Biochemist: The target is TrpR YerC/YecD, a bacterial protein, with this sequence: MNKKIKTDAVDHLFEAVLRLENKEECYSFFEDLCTVNELLSLSQRFEVAAMLRDHKTYLDIAEKTGASTATISRVNRSLNYGNDGYELVFSRLNKEA

The starting minibinder is: SGKKYSREEIKAMIRKNMADILEDFKGEGSLNELVEAANIFVTYLMQLAGESAEYLQELVVEVLREMGQDDLAEAFKEANQ

Predicted complex (target, then binder):
Amino acid sequence: MNKKIKTDAVDHLFEAVLRLENKEECYSFFEDLCTVNELLSLSQRFEVAAMLRDHKTYLDIAEKTGASTATISRVNRSLNYGNDGYELVFSRLNKEA
Amino acid sequence: SGKKYSREEIKAMIRKNMADILEDFKGEGSLNELVEAANIFVTYLMQLAGESAEYLQELVVEVLREMGQDDLAEAFKEANQ
């Protein structure tokens, strides 16, 4: 866990995120909070993570998502050496299926 | 044609990718983490261009040395012996 981001302000942001109840509310909040490019960049990284977990090739990922291989490398590091945040979310999304 | 990309086109892709990785790490990444990122890019290039790992690894070492990244070049070369 990166201690540089453990601040009261970041905690407050996450408390707000935890109050969102559906996709429409997520769009409303994140469109106000983020620039378009920030939100699209986040969605791209998430899709890269999903495809990596699904064992897609790096070529397929780059073609489908438009991500650079630097982005793919960073996401791959997070999946392998991070805080398991992607796997936590993916396991919960699969339960809803 | 028999080749999708020239040697110089591949070197340009390597240079751009390694520059992006180094910028992202901003000097805080270990040599092992940087070597892993470089090996991911080699795998990508094998898939994209159809070239052998040995050929692409040689080009990575060459480009890293041209970028003044001698320590990383040696670590990458040693990791792939």

How does it sit on the target?

Structural biologist: All structures and binding outcomes here come from computation, not measurement. On binder helix 1, N17 hydrogen-bonds to target T69, I21 rests against A70, and D24 forms a salt bridge with R74. On helix 2, E33 pairs with target R77, while I40, F41, T43, Y44 and L48 cover a target patch comprising Y58, L59, T69, S73 and N76. Binder Q47 hydrogen-bonds to the target backbone at Y58 and L59.

Biochemist: Call the best design so far the reference, and make each swap on it. What does Y44R do?

Structural biologist: It is predicted to bind worse. The tyrosine lies against target Y58, L59 and T69, whereas the arginine variant cannot be placed reliably. A flexible, charged side chain probably suits that largely nonpolar patch less than a ring does.

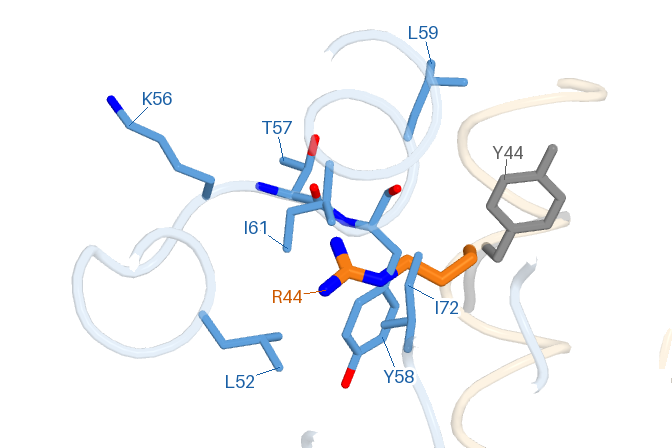
Y44R overlaid on the reference pose near target Y58 and L59, with the old side chain gray, the new one orange and target residues blue. In every panel, a dashed line is a polar contact in that particular model; a bond that most other predictions lack is treated as absent in the text.

Biochemist: What about I21V with E33D?

Structural biologist: Predicted affinity is about the same, so the reference stays. Though shorter, valine still touches target A70, and aspartate keeps the salt bridge to R77.

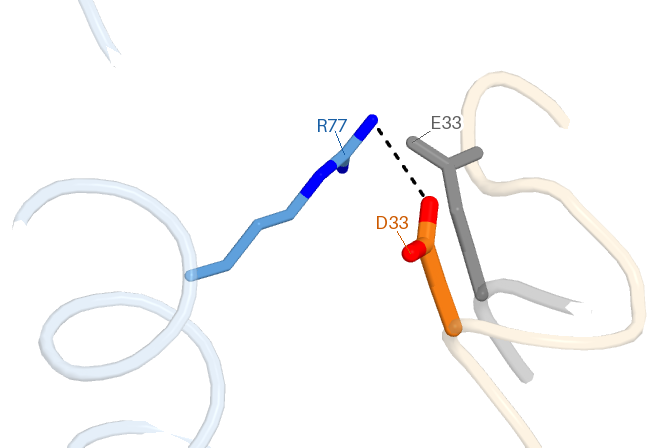
E33D beside target R77.

Biochemist: And F25Q with I40V?

Structural biologist: The pair scores below the reference, and its pose is uncertain. Binder F25 has no consistent target contact at this stage, while I40 meets target Y58, S73 and N76. Both swaps remove nonpolar surface, and either could be responsible.

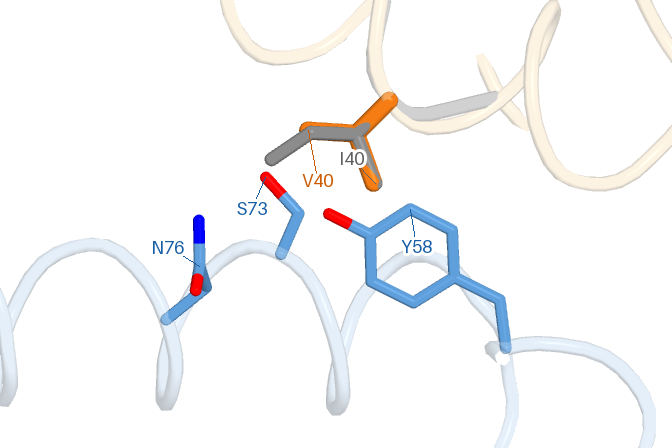
I40V overlaid on the reference pose, with target Y58, S73 and N76.

Biochemist: How do N17Y and L48W fare together?

Structural biologist: They are predicted to destabilize the complex. Binder N17 hydrogen-bonds to target T69, and L48 touches target L59. Large rings may crowd these sites, but there is no dependable pose to confirm it.

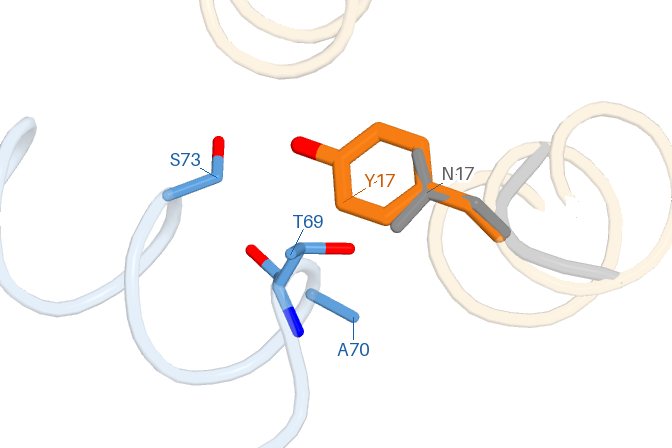
N17Y overlaid on the reference pose, near target T69, A70 and S73.

Biochemist: What happens with D24E?

Structural biologist: Predicted affinity increases, making this the reference. Glutamate retains the packing and salt bridge with target R74 and adds a backbone hydrogen bond to it. Binder F25 now reaches target S73, and E28 gains a backbone hydrogen bond to target R77. The extra methylene may let this whole stretch settle more closely.

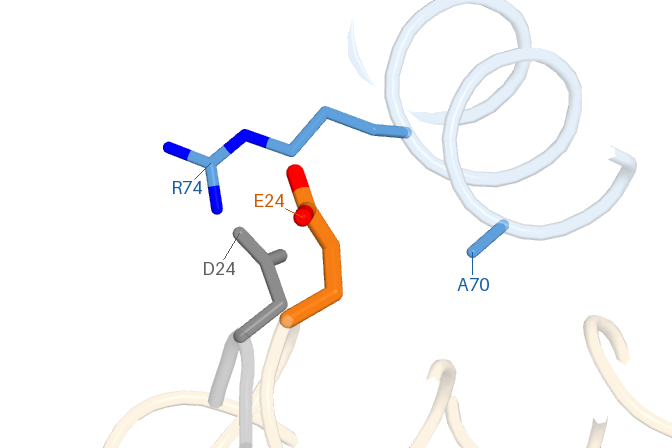
D24E beside target A70 and R74.

Biochemist: With E24 in place, what about I21L and Q47M?

Structural biologist: The modelled interaction gets far weaker, with no clear binding arrangement. In the reference, I21 only grazes target A70, while Q47 hydrogen-bonds to the backbone of target L59. Methionine lacks the amide for that bond, a plausible cause, though I21L may contribute.

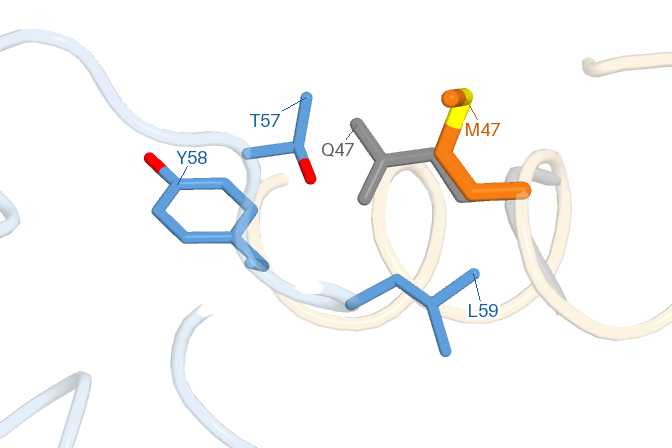
Q47M overlaid on the reference pose, with target T57, Y58 and L59.

Biochemist: And E36R?

Structural biologist: It scores far below the reference. The glutamate lies against target Y81, but with arginine the placement becomes unreliable. A positive charge is probably unwelcome near this arginine-bearing target helix.

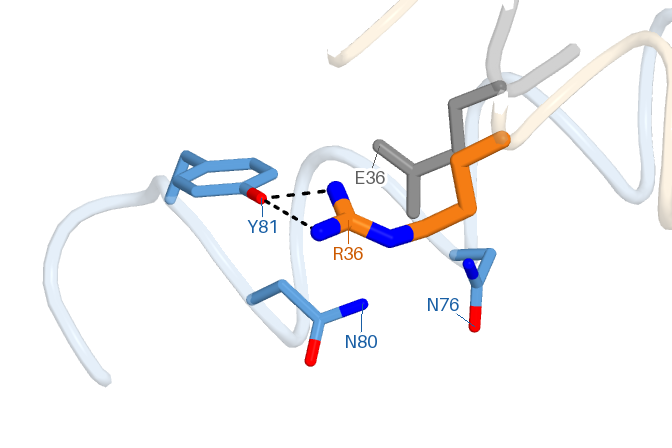
E36R near target N76, N80 and Y81.

Biochemist: What does E33K do?

Structural biologist: Predicted affinity decreases sharply, and no convincing pose emerges. Lysine replaces the salt-bridge partner of target R77 with a like charge, presumably turning attraction into repulsion.

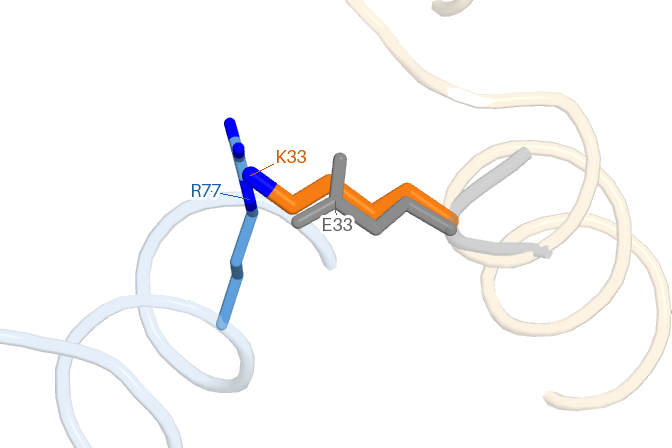
E33K overlaid on the reference pose beside target R77.

Biochemist: What about E28A, in the binder's loop?

Structural biologist: It scores about level with the reference and is not kept. The backbone hydrogen bond to target R77 goes, as does F25's packing against target S73 and R77. Binder E24 trades its packing on target R74 for A70 and hydrogen-bonds to S68, which may compensate.

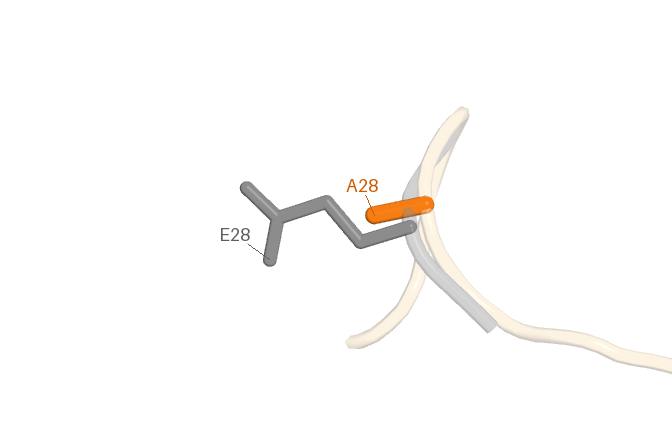
E28A with the old binder overlaid on the new pose and no target residue close enough to draw.

Biochemist: And E33I?

Structural biologist: It is predicted to bind far better and becomes the reference. Isoleucine still lies against target R77, while binder E36 takes over the salt bridge. E24 also gains contact with target A70, although E28 loses its backbone bond to R77. The arginine seems well served by this division, with a nonpolar partner for its carbon chain and an acid for its charge.

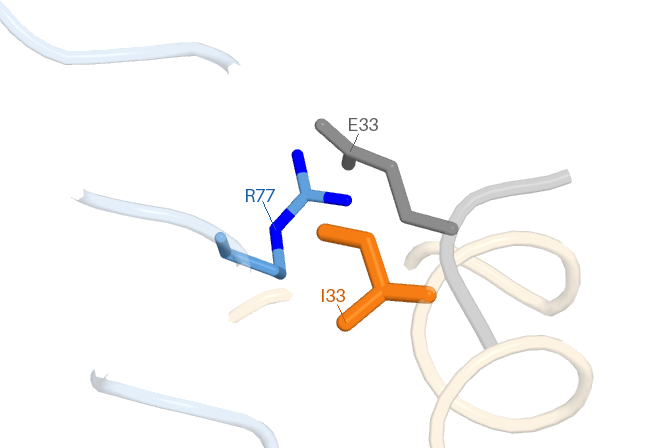
E33I beside target R77.

Biochemist: From there, what do E24R and I33R do?

Structural biologist: They are predicted to destabilize the complex greatly, leaving its geometry unresolved. In the reference, E24 forms salt bridges with target R45 and R74, and I33 touches target R77. Both swaps would set arginine against arginine, so repulsion is likely, though their effects cannot be separated.

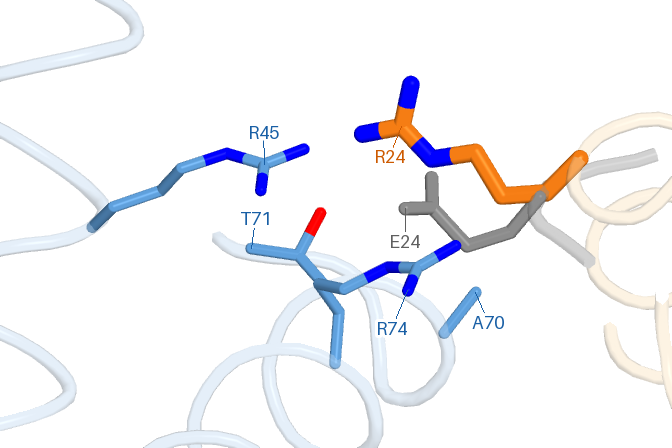
E24R overlaid on the reference pose, near target R45, A70 and R74.

Biochemist: How does the trial with D20N and F25Q go?

Structural biologist: It scores far below the reference and yields no trustworthy pose. Binder D20 just brushes target A70, but F25 by now spans target S73, R74 and R77. Losing the ring is the likelier cause, though losing a negative charge could also matter.

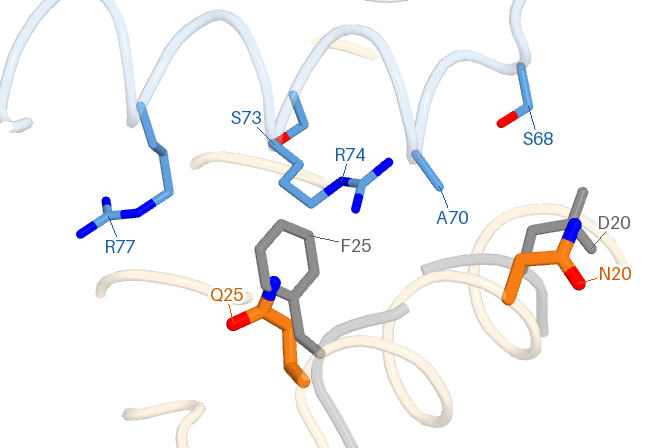
F25Q and D20N near target A70, S73, R74 and R77.

Biochemist: What about F41L with L48K?

Structural biologist: The modelled interaction gets stronger, and both swaps enter the reference. Leucine at 41 only skims target T69, where phenylalanine makes fuller contact, and lysine at 48 rests on target L59 as leucine does. These contacts don't explain the gain, and neither swap can take sole credit.

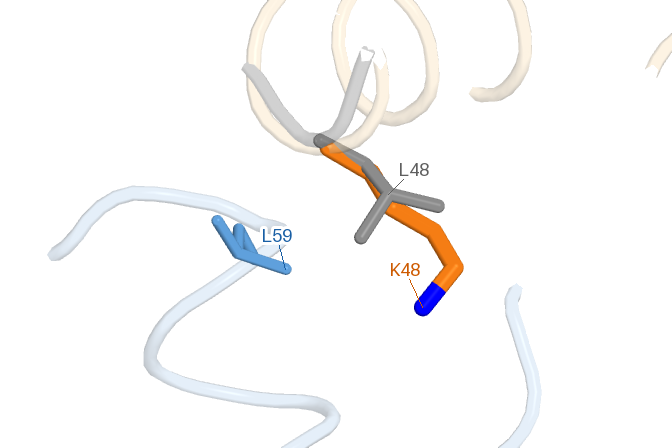
L48K beside target L59.

Biochemist: And I33E with Y44D?

Structural biologist: That variant is predicted to bind far worse, with no settled placement. It undoes the favorable isoleucine at target R77 and replaces the ring covering target Y58, L59 and T69 with a small acid. Both probably cost something.

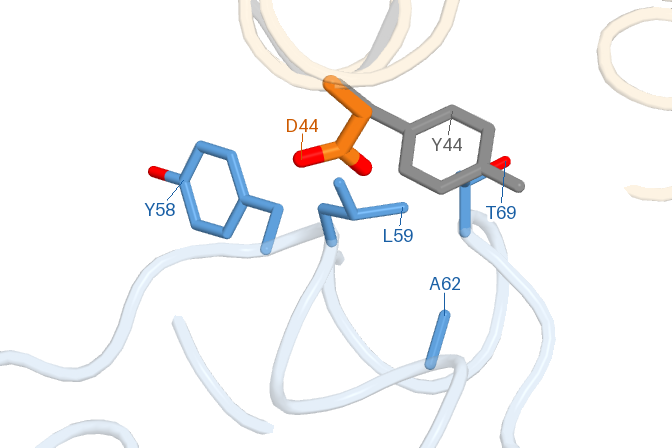
Y44D overlaid on the reference pose, near target Y58, L59 and T69.

Biochemist: What does F25L do alone?

Structural biologist: Predicted affinity decreases steeply. Phenylalanine touches target S73, R74 and R77, but leucine reaches only R74, and binder E24 loses its packing there. Being nonpolar is apparently not enough without a broad, flat ring.

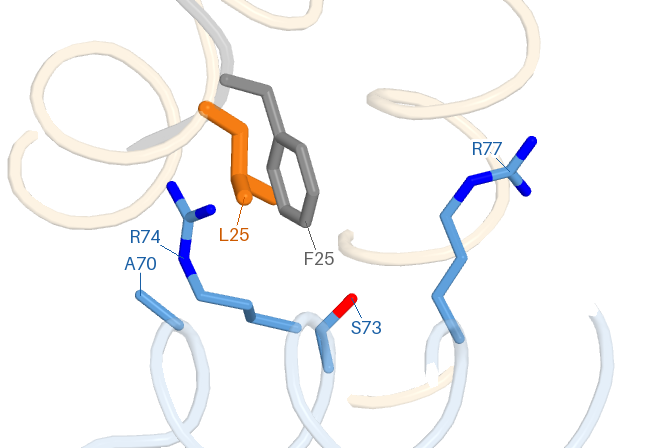
F25L near target S73, R74 and R77.

Biochemist: How about T43V with Q47E?

Structural biologist: The pair is predicted to bind about as well as the reference, and neither swap is kept. Valine, similar in shape to threonine, still meets target Y58. Glutamate stays against target T57 and L59 but loses glutamine's hydrogen bonds to the backbone of Y58 and L59. Either those bonds matter little or the valine offsets their loss.

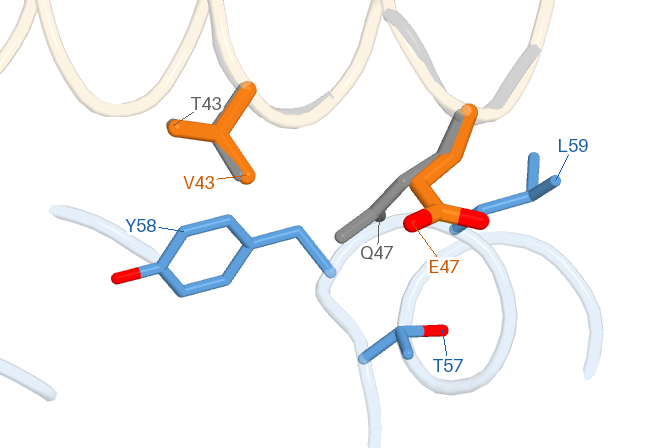
Q47E and T43V beside target T57, Y58 and L59.

Biochemist: And F25Y?

Structural biologist: The modelled interaction is essentially unchanged, so F25 stays. Tyrosine keeps a ring against target R74 and R77, and hydrogen-bonds to S73 and the R74 backbone. Those bonds may merely repay the cost of taking its hydroxyl out of water.

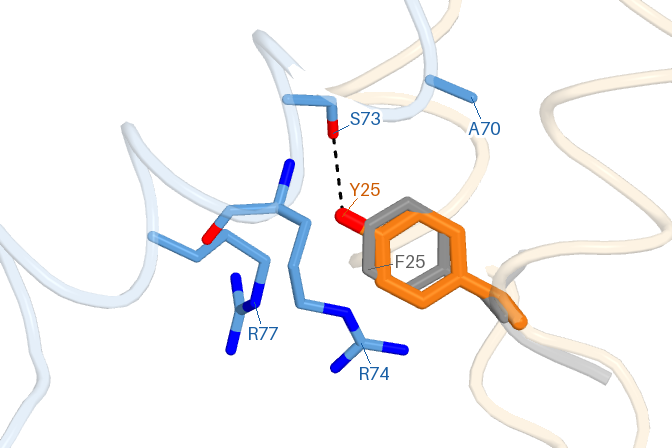
F25Y near target S73, R74 and R77.

Biochemist: What about I21Y with I33W?

Structural biologist: The pair scores far below the reference. Tyrosine keeps the contact with target A70 and adds packing and a hydrogen bond to T69, while tryptophan still meets target R77. However, binder F25 loses its hold on target S73 and R77, suggesting that one or both bulky rings displace it.

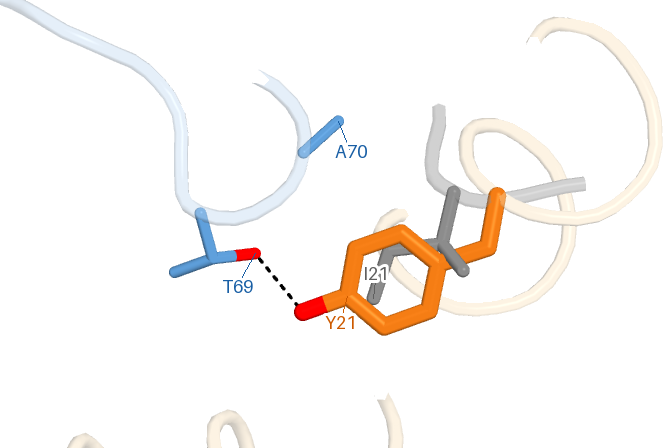
I21Y beside target T69 and A70.

Biochemist: Which design comes out best overall?

Structural biologist: The one carrying D24E, E33I, F41L and L48K, which has a confidently modelled interface and is predicted to bind far better than the start: SGKKYSREEIKAMIRKNMADILEEFKGEGSLNILVEAANILVTYLMQKAGESAEYLQELVVEVLREMGQDDLAEAFKEANQ

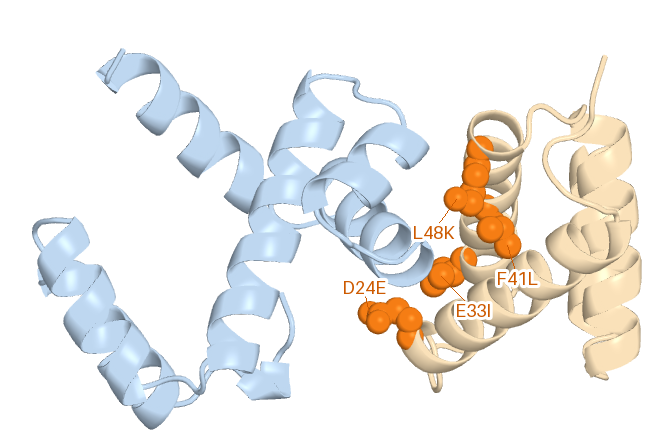
The final complex, with the target pale blue, the binder pale orange and the side chains changed from the start as orange spheres.

Biochemist: So what does this target want from a binder?

Structural biologist: Around target R74 and R77, the predictions favor acids combined with nonpolar packing: glutamates at binder positions 24 and 36, an aromatic ring at 25, and isoleucine at 33. Around target Y58, L59 and T69, they favor keeping binder Y44 and, on evidence from paired swaps only, N17, I40 and a polar side chain of glutamine's length at 47. Leucine at 41 and lysine at 48 are favored as a pair.

They disfavor positive charge at binder positions 33 and 36, and probably 24, as well as losing the ring at 25 or 44. Large rings at 17, 21, 33 and 48 also look risky, though each appears only alongside another swap.